The starting design was an antibody Fv modelled against the BRCT domain of DNA ligase from Mesoplasma florum.

Target sequence: NTESTISEKSFVITGTLSESRDYFKDIIELNNGKVIGSVSKKTDYVLAGENAGSKLTKAEELNVKVINEEEFFAILKGE

Starting design: VH: QVKLVQSGAEVKKPGASVKVSCKASGYNFTKYNYAWVRQAPGQGLEWIGEINLRRGYKNYAQKFQGRATMTADTSTSTVYMELSSLRSEDTAVYYCARYFKGMNILFVWGQGTTVTVSS VL: DIQMTQSPSSLSASVGDRVTITCQASQDIRINLNWYQQKPGKAPKLLIYYAKILDSGVPSRFSGSGSGTDYTFTISSLQPEDIATYYCQQGKNLPPTFGGGTKVEIK

Predicted starting complex, target first:
Amino acid sequence: NTESTISEKSFVITGTLSESRDYFKDIIELNNGKVIGSVSKKTDYVLAGENAGSKLTKAEELNVKVINEEEFFAILKGE
Amino acid sequence: QVKLVQSGAEVKKPGASVKVSCKASGYNFTKYNYAWVRQAPGQGLEWIGEINLRRGYKNYAQKFQGRATMTADTSTSTVYMELSSLRSEDTAVYYCARYFKGMNILFVWGQGTTVTVSS
Amino acid sequence: DIQMTQSPSSLSASVGDRVTITCQASQDIRINLNWYQQKPGKAPKLLIYYAKILDSGVPSRFSGSGSGTDYTFTISSLQPEDIATYYCQQGKNLPPTFGGGTKVEIK
């Protein structure tokens, strides 16, 4: 699925989302994205739910784009 | 607003061809993938094929390979589906639909075009 | 091709009832399951994608669940305007395939 808006993009998932982490990981991987465990300057997105912790702080320090669930689906839809 | 508007109803004899049009409006027409789906009277939905304008490819269901031809006209933002060698079992409502970008999810549907094949 | 088996083919329920429709894929489709509503005489309309996500503007009484091969669509409290035929569709493999549909009527 190389046409997807998130193709080859890396994601760190943090905090509590409306569905399990595995659910969002499935969507990301099905769209040729990657889920990684730690934030670096090379990370494309941090997908942050409620009560996000140190990974959100790291994203802010490294100026990595932070998105919520609503923004994630908007990106996927290509809107 | 995203909109797909289809051509009007057609009545055909067996052996003829029909060409249905689907005009897209309100967005960048060439950015997307478009599907054709039909529904015989009282029956379910049957995927015919797709035309991906961004990548320039087409896929047809095996049942329609050789009979269905999909084309597009970028100057009028219109996709077409032509079905040849019509039979009575081709009587159906024919829908065009646009996928979400990069996903196999049919987001926007045209109003449908009734094609009746009778002798 | 991935076959989609949808149950029941029809049902009749009262306003306010909980309605449940199931869809089974012939192989694992990894949440690539969409639900559409088709009212009489109208084109289908997307309700749910990726098994669980409501499209914009879809009322919250509609929901979806499932994974792997087994998926469920639920209307928590049936309303008169929900009279329609509902279809599941897998998006995992070409060709995309639909379930046979479930016609929902009011008693």
């Amino acid at each position: 699925n190389t046409e997807s808006t998130i193709s080859e993009k890396s994601f760190v998932i943090t905090g509590t989302l409306s569905e399990s982490r595995d659910y969002f990981k499935d969507i990301i991987e099905l769209n040729n994205g990657k889920v990684i465990g730690s934030v670096s300057k090379k990370t494309d997105y941090v997908l942050a739910g409620e009560n996000a912790g140190s990974k959100l702080t790291k994203a802010e320090e490294l100026n990595v784009k932070v998105i919520n669930e609503e923004e994630f689906f908007a990106i996927l839809k290509g809107e | 607003q995203v909109k797909l508007v289809q051509s009007g109803a057609e009545v055909k004899k067996p052996g003829a061809s029909v060409k249905v049009s689907c005009k897209a409006s309100g967005y960048n027409f060439t950015k997307y993938n478009y599907a054709w789906v039909r529904q015989a009277p009282g029956q379910g939905l049957e995927w015919i094929g797709e035309i991906n304008l961004r990548r320039g490819y087409k896929n047809y269901a095996q049942k329609f390979q050789g009979r269905a031809t999909m084309t597009a006209d970028t100057s009028t933002s219109t996709v077409y589906m032509e079905l040849s060698s019509l039979r009575s079992e081709d009587t159906a409502v024919y829908y065009c639909a646009r996928y979400f970008k990069g996903m196999n999810i049919l987001f926007v549907w045209g109003q449908g075009t009734t094609v009746t094949v009778s002798s | 091709d991935i076959q989609m088996t949808q149950s029941p083919s029809s049902l009749s329920a009262s306003v306010g009832d909980r309605v449940t429709i199931t869809c089974q894929a012939s192989q694992d489709i990894r949440i690539n399951l969409n639900w559409y509503q088709q009212k009489p005489g109208k084109a289908p309309k997307l309700l749910i994608y990726y098994a669980k996500i409501l499209d914009s503007g879809v009322p919250s009484r509609f929901s979806g669940s499932g994974s792997g091969t087994d998926y469920t669509f639920t209307i928590s409290s049936l309303q008169p305007e929900d009279i329609a035929t509902y279809y599941c569709q897998q998006g995992k493999n070409l060709p995309p395939t639909f379930g046979g549909g479930t016609k929902v009527e009011i008693k």

Numbering runs sequentially along each chain, not by an antibody scheme. The light chain lay across the target's helices, where its I31, Y49, Y50 and I53 covered target Y23, I27, L30 and F73. Around this patch, light-chain R30, K52 and D55 formed salt bridges with target D26, E19 and K77, respectively. Heavy-chain CDR-H2 held target E3, while CDR-H3 reached target N1, L76 and K77. All structures and outcomes here came from computation, not from an assay.

## Design 1: heavy-chain F100A

Adding F100A was predicted to make binding no different, and the parent sequence was kept. This CDR-H3 ring had rested on target K77, whereas alanine made no steady contact. Heavy-chain M103 and F107 took up packing against K77, which may have compensated.

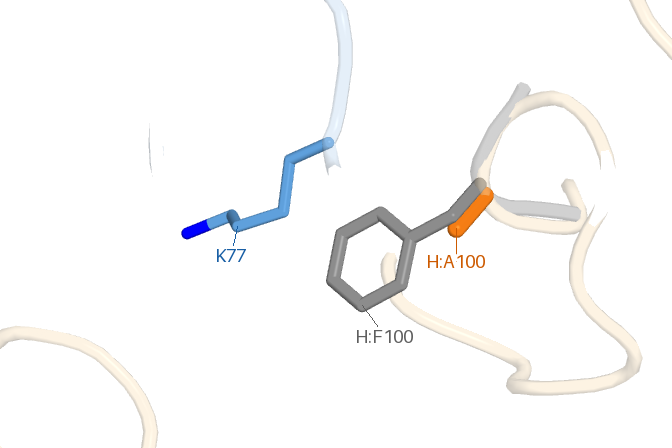
Heavy-chain F100A beside target K77, with the old side chain in gray, the new one in orange and the target in blue. These views use one predicted model apiece and draw its polar contacts as dashes; a bond that most other predictions lack is treated as absent in the text.

## Design 2: light-chain Y50L

Y50L diminished predicted binding and was dropped. In CDR-L2, Y50 had packed against target I27 and hydrogen-bonded to target N31, while its backbone bonded to target Y23. Leucine lost only the N31 bond, so the cost could have come from that bond or from replacing a flat ring with a branched side chain.

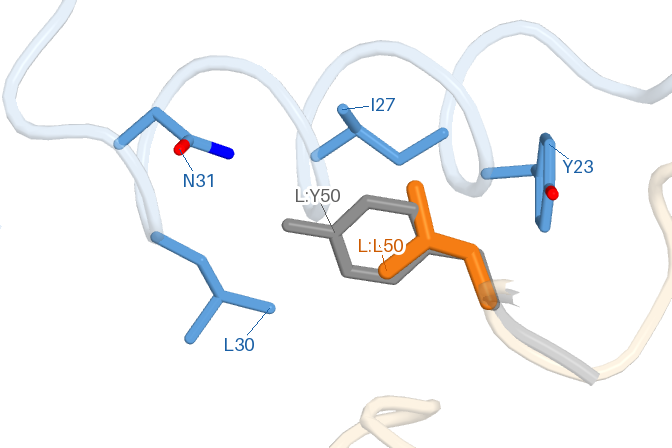
Light-chain Y50L among target Y23, I27, L30 and N31.

## Design 3: light-chain Y49F

With Y49F, the modelled hold on the target was essentially unchanged, and tyrosine stayed. Either ring at this framework position lay against target F73, suggesting that the hydroxyl contributed little.

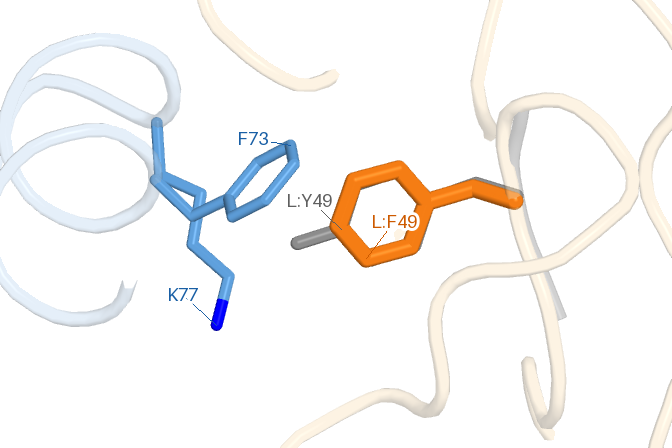
Light-chain Y49F beside target F73 and K77.

## Design 4: light-chain Y50V

Y50V was a predicted setback and was not kept. Valine preserved the backbone bond to target Y23 but seemed too short to reach I27 or N31. Heavy-chain F100 also shifted from target K77 to S4 and L76, and heavy-chain K101 met target E3, without making up the loss.

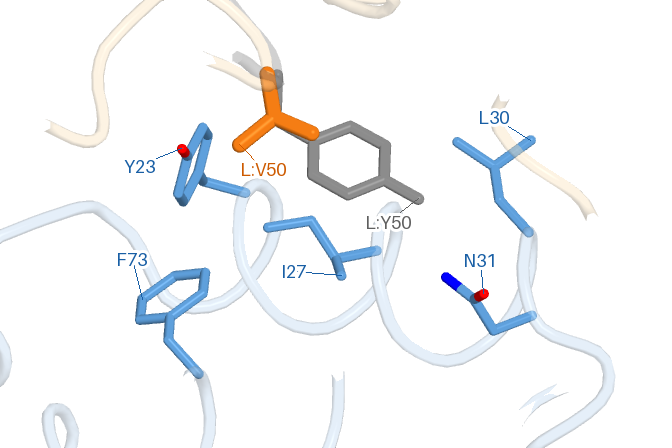
Light-chain Y50V with target Y23, I27, L30, N31 and F73.

## Design 5: light-chain Y49D

The Y49D variant showed far poorer computed binding and was discarded. Aspartate gained a salt bridge to target K77 but gave up the packing on F73. A charge pair was apparently no substitute for covering that hydrophobic ring.

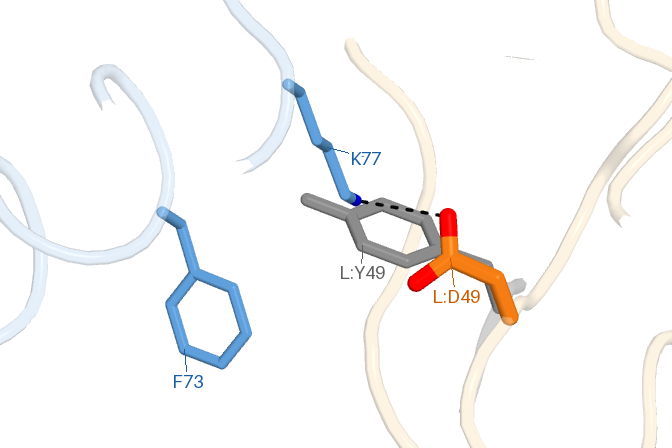
Light-chain Y49D beside target F73 and K77.

## Design 6: light-chain R30I and Y50S

As a variant of the parent sequence, R30I with Y50S was predicted to be a weaker binder, and neither mutation was kept. In CDR-L1, isoleucine still touched target L30 but replaced the D26 salt bridge with packing. Serine retained only the backbone bond to target Y23. The heavy chain gained contacts with target E3 and G78, while its M103 left L76. The cost could not be assigned to either mutation alone.

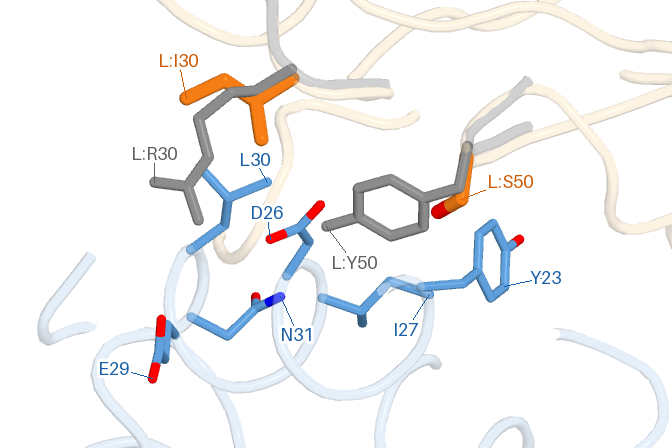
Light-chain R30I and Y50S with target Y23, D26, I27, E29, L30 and N31.

## Design 7: light-chain Y50F

Adding Y50F was expected to leave binding about the same, so the parent sequence stood. Like leucine, phenylalanine kept the contacts with target Y23 and I27 and lost the N31 bond. That it did so without penalty pointed to the aromatic ring, more than the hydroxyl, as the useful feature.

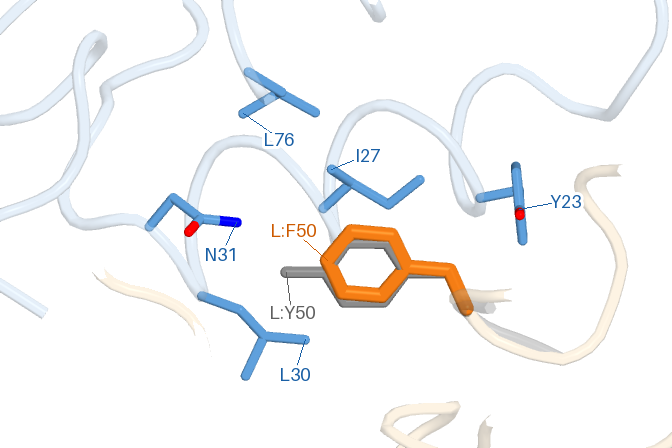
Light-chain Y50F among target Y23, I27, L30, N31 and L76.

## Design 8: light-chain Y50Q

Y50Q greatly diminished predicted binding and was rejected. The variant could not be placed reliably on the target, so its contacts were unknown. A flexible polar amide was plausibly a poor replacement for the ring against target I27.

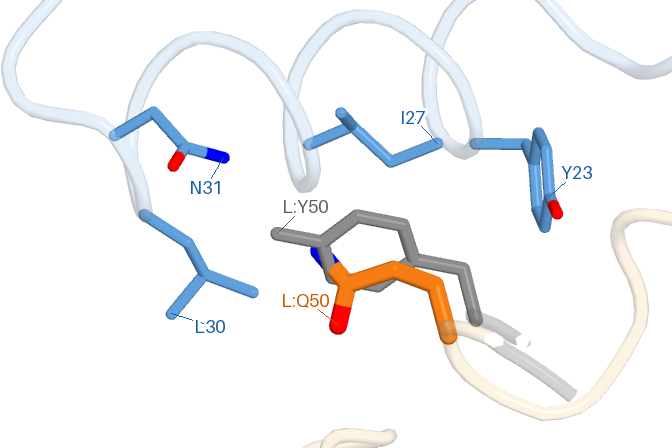
Light-chain Y50Q with target Y23, I27, L30 and N31.

## Design 9: heavy-chain M103Q

With M103Q, the modelled hold on the target tightened, and this design became the parent sequence. Methionine in CDR-H3 had simply leaned on target L76. Glutamine hydrogen-bonded to the L76 backbone and packed against target N31. An amide of similar reach probably suited this partly polar spot better.

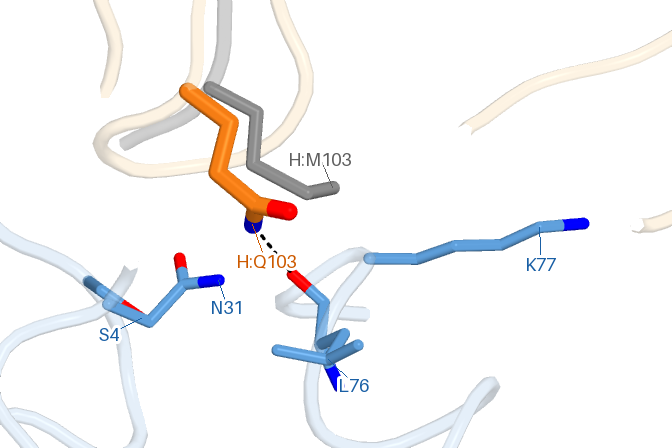
Heavy-chain M103Q among target S4, N31, L76 and K77.

## Design 10: heavy-chain R54E and light-chain K52R

R54E with K52R was a predicted improvement, and both were carried forward. Heavy-chain position 54 had no lasting target contact before or after. Light-chain R52 kept the lysine's salt bridge to target E19 and its packing on Y23, while heavy-chain Y57 gained a hydrogen bond and packing with target E3. Those additions may have helped, but neither mutation was tested alone.

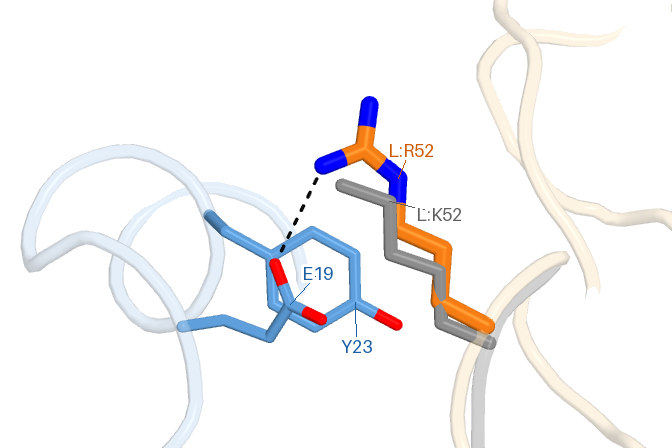
Light-chain K52R beside target E19 and Y23.

## Design 11: light-chain I53T

The I53T variant showed better computed binding and became the parent sequence. Isoleucine in CDR-L2 had packed against target Y23 and F73. Threonine still touched F73 but hydrogen-bonded to Y23 through both side chain and backbone, and light-chain Y50 now packed on Y23 too. A polar residue here seemed to accommodate that target tyrosine better.

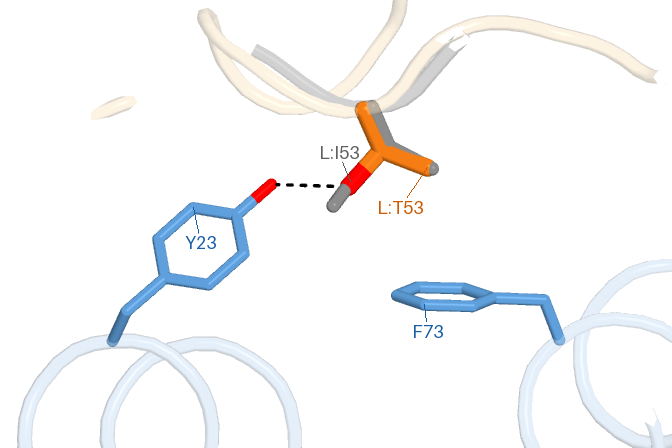
Light-chain I53T beside target Y23 and F73.

## Design 12: light-chain I31F

Compared with the parent sequence, I31F was predicted to be a weaker binder and was dropped. Isoleucine in CDR-L1 had spanned target Y23 and L30, whereas phenylalanine met Y23 and D26. Light-chain R30 also lost target L30, and heavy-chain R55 and K101 lost bonds to the backbone of target T2 and K77. The larger ring may have nudged the whole Fv.

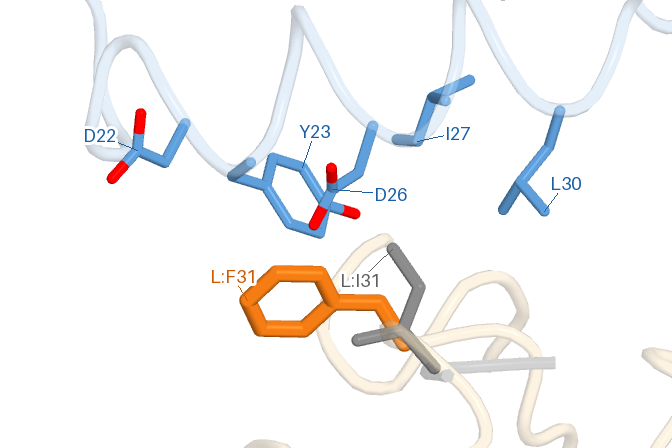
Light-chain I31F among target D22, Y23, D26, I27 and L30.

## Design 13: light-chain Y50R

Adding Y50R was predicted to make binding much weaker, and tyrosine was retained. No dependable pose emerged to explain the result. Arginine would presumably have put a charge where the ring had fitted against target Y23 and I27.

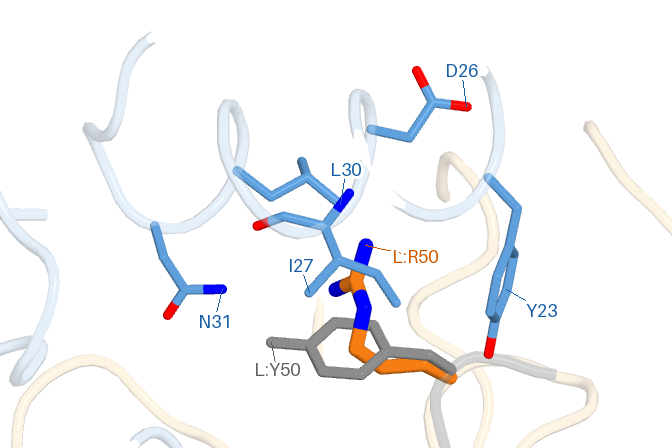
Light-chain Y50R laid onto the earlier design's pose, with target Y23, D26, I27, L30 and N31.

## Design 14: heavy-chain Y57R and light-chain N32H

Y57R with N32H left predicted binding largely unaffected, and neither was adopted. In CDR-H2, arginine replaced tyrosine's hydrogen bond and packing on target E3 with a salt bridge. Light-chain position 32 only grazed target L30 with either residue. Nearby, light-chain I31 moved from target L30 to D26, while light-chain Y50 and K92 picked up L30.

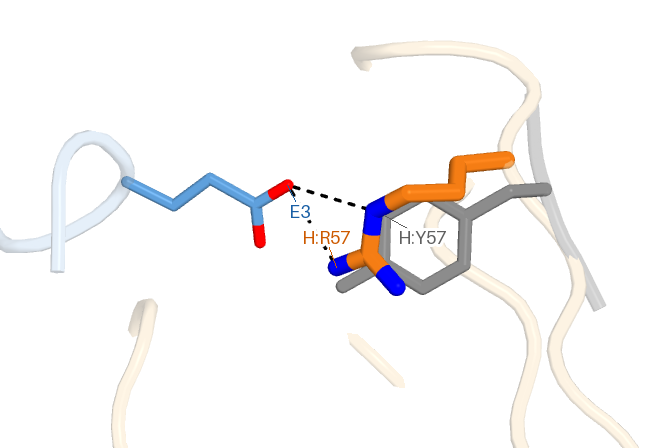
Heavy-chain Y57R beside target E3.

## Design 15: heavy-chain R55Y

With R55Y, the modelled hold was about the same, and arginine stayed. Tyrosine at this CDR-H2 position kept the packing on target E3 but lost the hydrogen bonds to T2. Bonds to this terminal loop residue apparently added little.

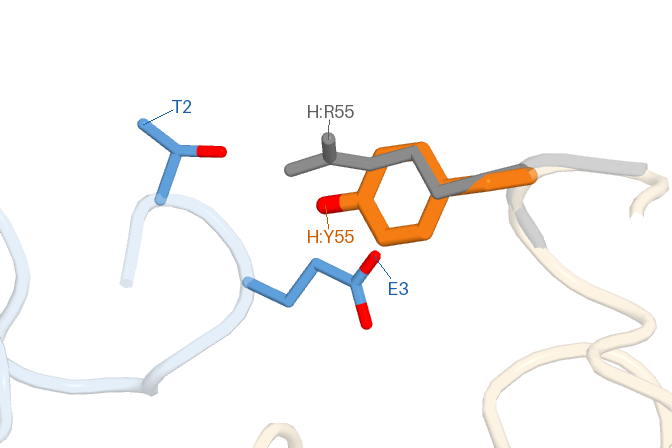
Heavy-chain R55Y beside target T2 and E3.

## Design 16: light-chain Y50K

Y50K was a large predicted setback and was discarded. Lysine kept the backbone bond to target Y23 and still touched I27, but lost the Y23 packing and the N31 bond. Heavy-chain Q103 also exchanged its earlier contacts for a hydrogen bond to target N31. Losing the ring and placing a charge against a hydrophobic surface probably both hurt.

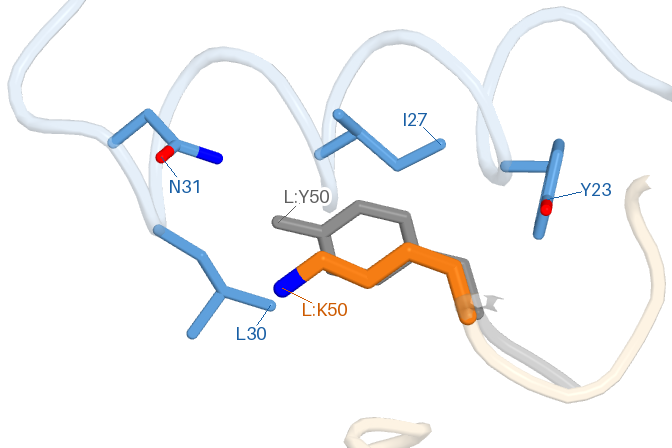
Light-chain Y50K among target Y23, I27, L30 and N31.

## Design 17: heavy-chain Y57R

The single Y57R variant showed essentially unchanged computed binding and was not adopted. A salt bridge again replaced tyrosine's contacts with target E3, and heavy-chain R55 lost its bond to the target T2 backbone. The two ways of holding E3 appeared roughly equivalent.

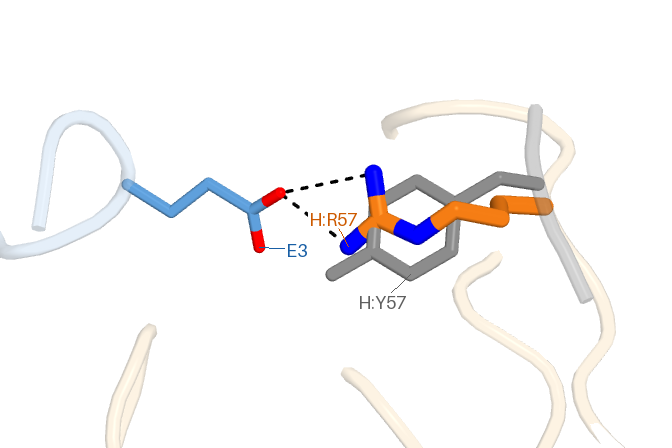
Heavy-chain Y57R with target E3.

## Design 18: light-chain T53R

As a variant of the parent sequence, T53R was predicted to bind about equally well, so threonine remained. Arginine kept the backbone bond to target Y23 and the packing on F73. It lost the side-chain bond to Y23, perhaps offset by a new salt bridge to target E69.

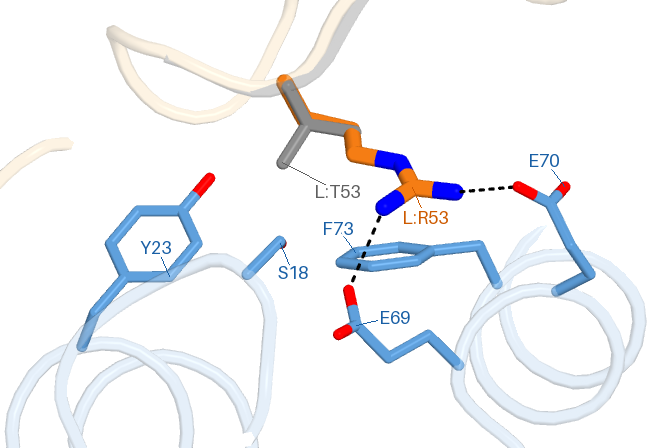
Light-chain T53R among target S18, Y23, E69, E70 and F73.

## The final design and the target's preferences

The best overall was design 11, carrying heavy-chain R54E and M103Q with light-chain K52R and I53T. Its predicted binding was far better than the starting design's, and its interface was modelled with confidence.

Final design: VH: QVKLVQSGAEVKKPGASVKVSCKASGYNFTKYNYAWVRQAPGQGLEWIGEINLERGYKNYAQKFQGRATMTADTSTSTVYMELSSLRSEDTAVYYCARYFKGQNILFVWGQGTTVTVSS VL: DIQMTQSPSSLSASVGDRVTITCQASQDIRINLNWYQQKPGKAPKLLIYYARTLDSGVPSRFSGSGSGTDYTFTISSLQPEDIATYYCQQGKNLPPTFGGGTKVEIK

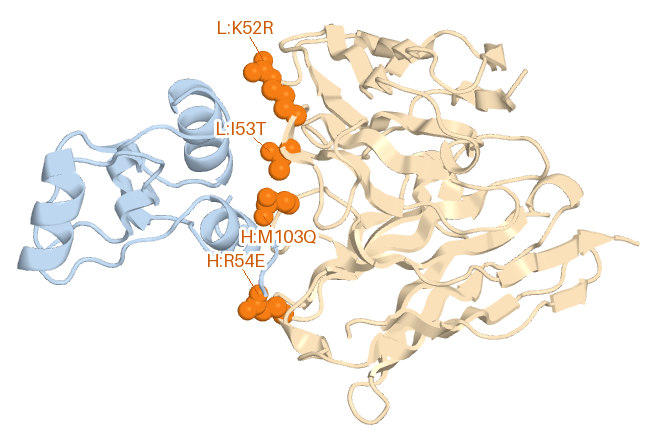
The whole final complex, with the target in pale blue, the binder in pale orange and side chains that differ from the start as orange spheres.

Above all, the predictions favored aromatic rings at light-chain 49 and 50, the first against target F73 and the second against target Y23 and I27. Tyrosine or phenylalanine served at either. Around them, they favored isoleucine over phenylalanine at light-chain 31, a polar threonine or arginine at light-chain 53, and glutamine at heavy-chain 103 to bond with the target L76 backbone. Light-chain R52, facing target E19, and heavy-chain E54 were supported only as a pair. Heavy-chain 55, 57 and 100 tolerated the replacements tried. The changes to avoid were those that removed either light-chain ring, especially for a charged residue or, at position 50, glutamine.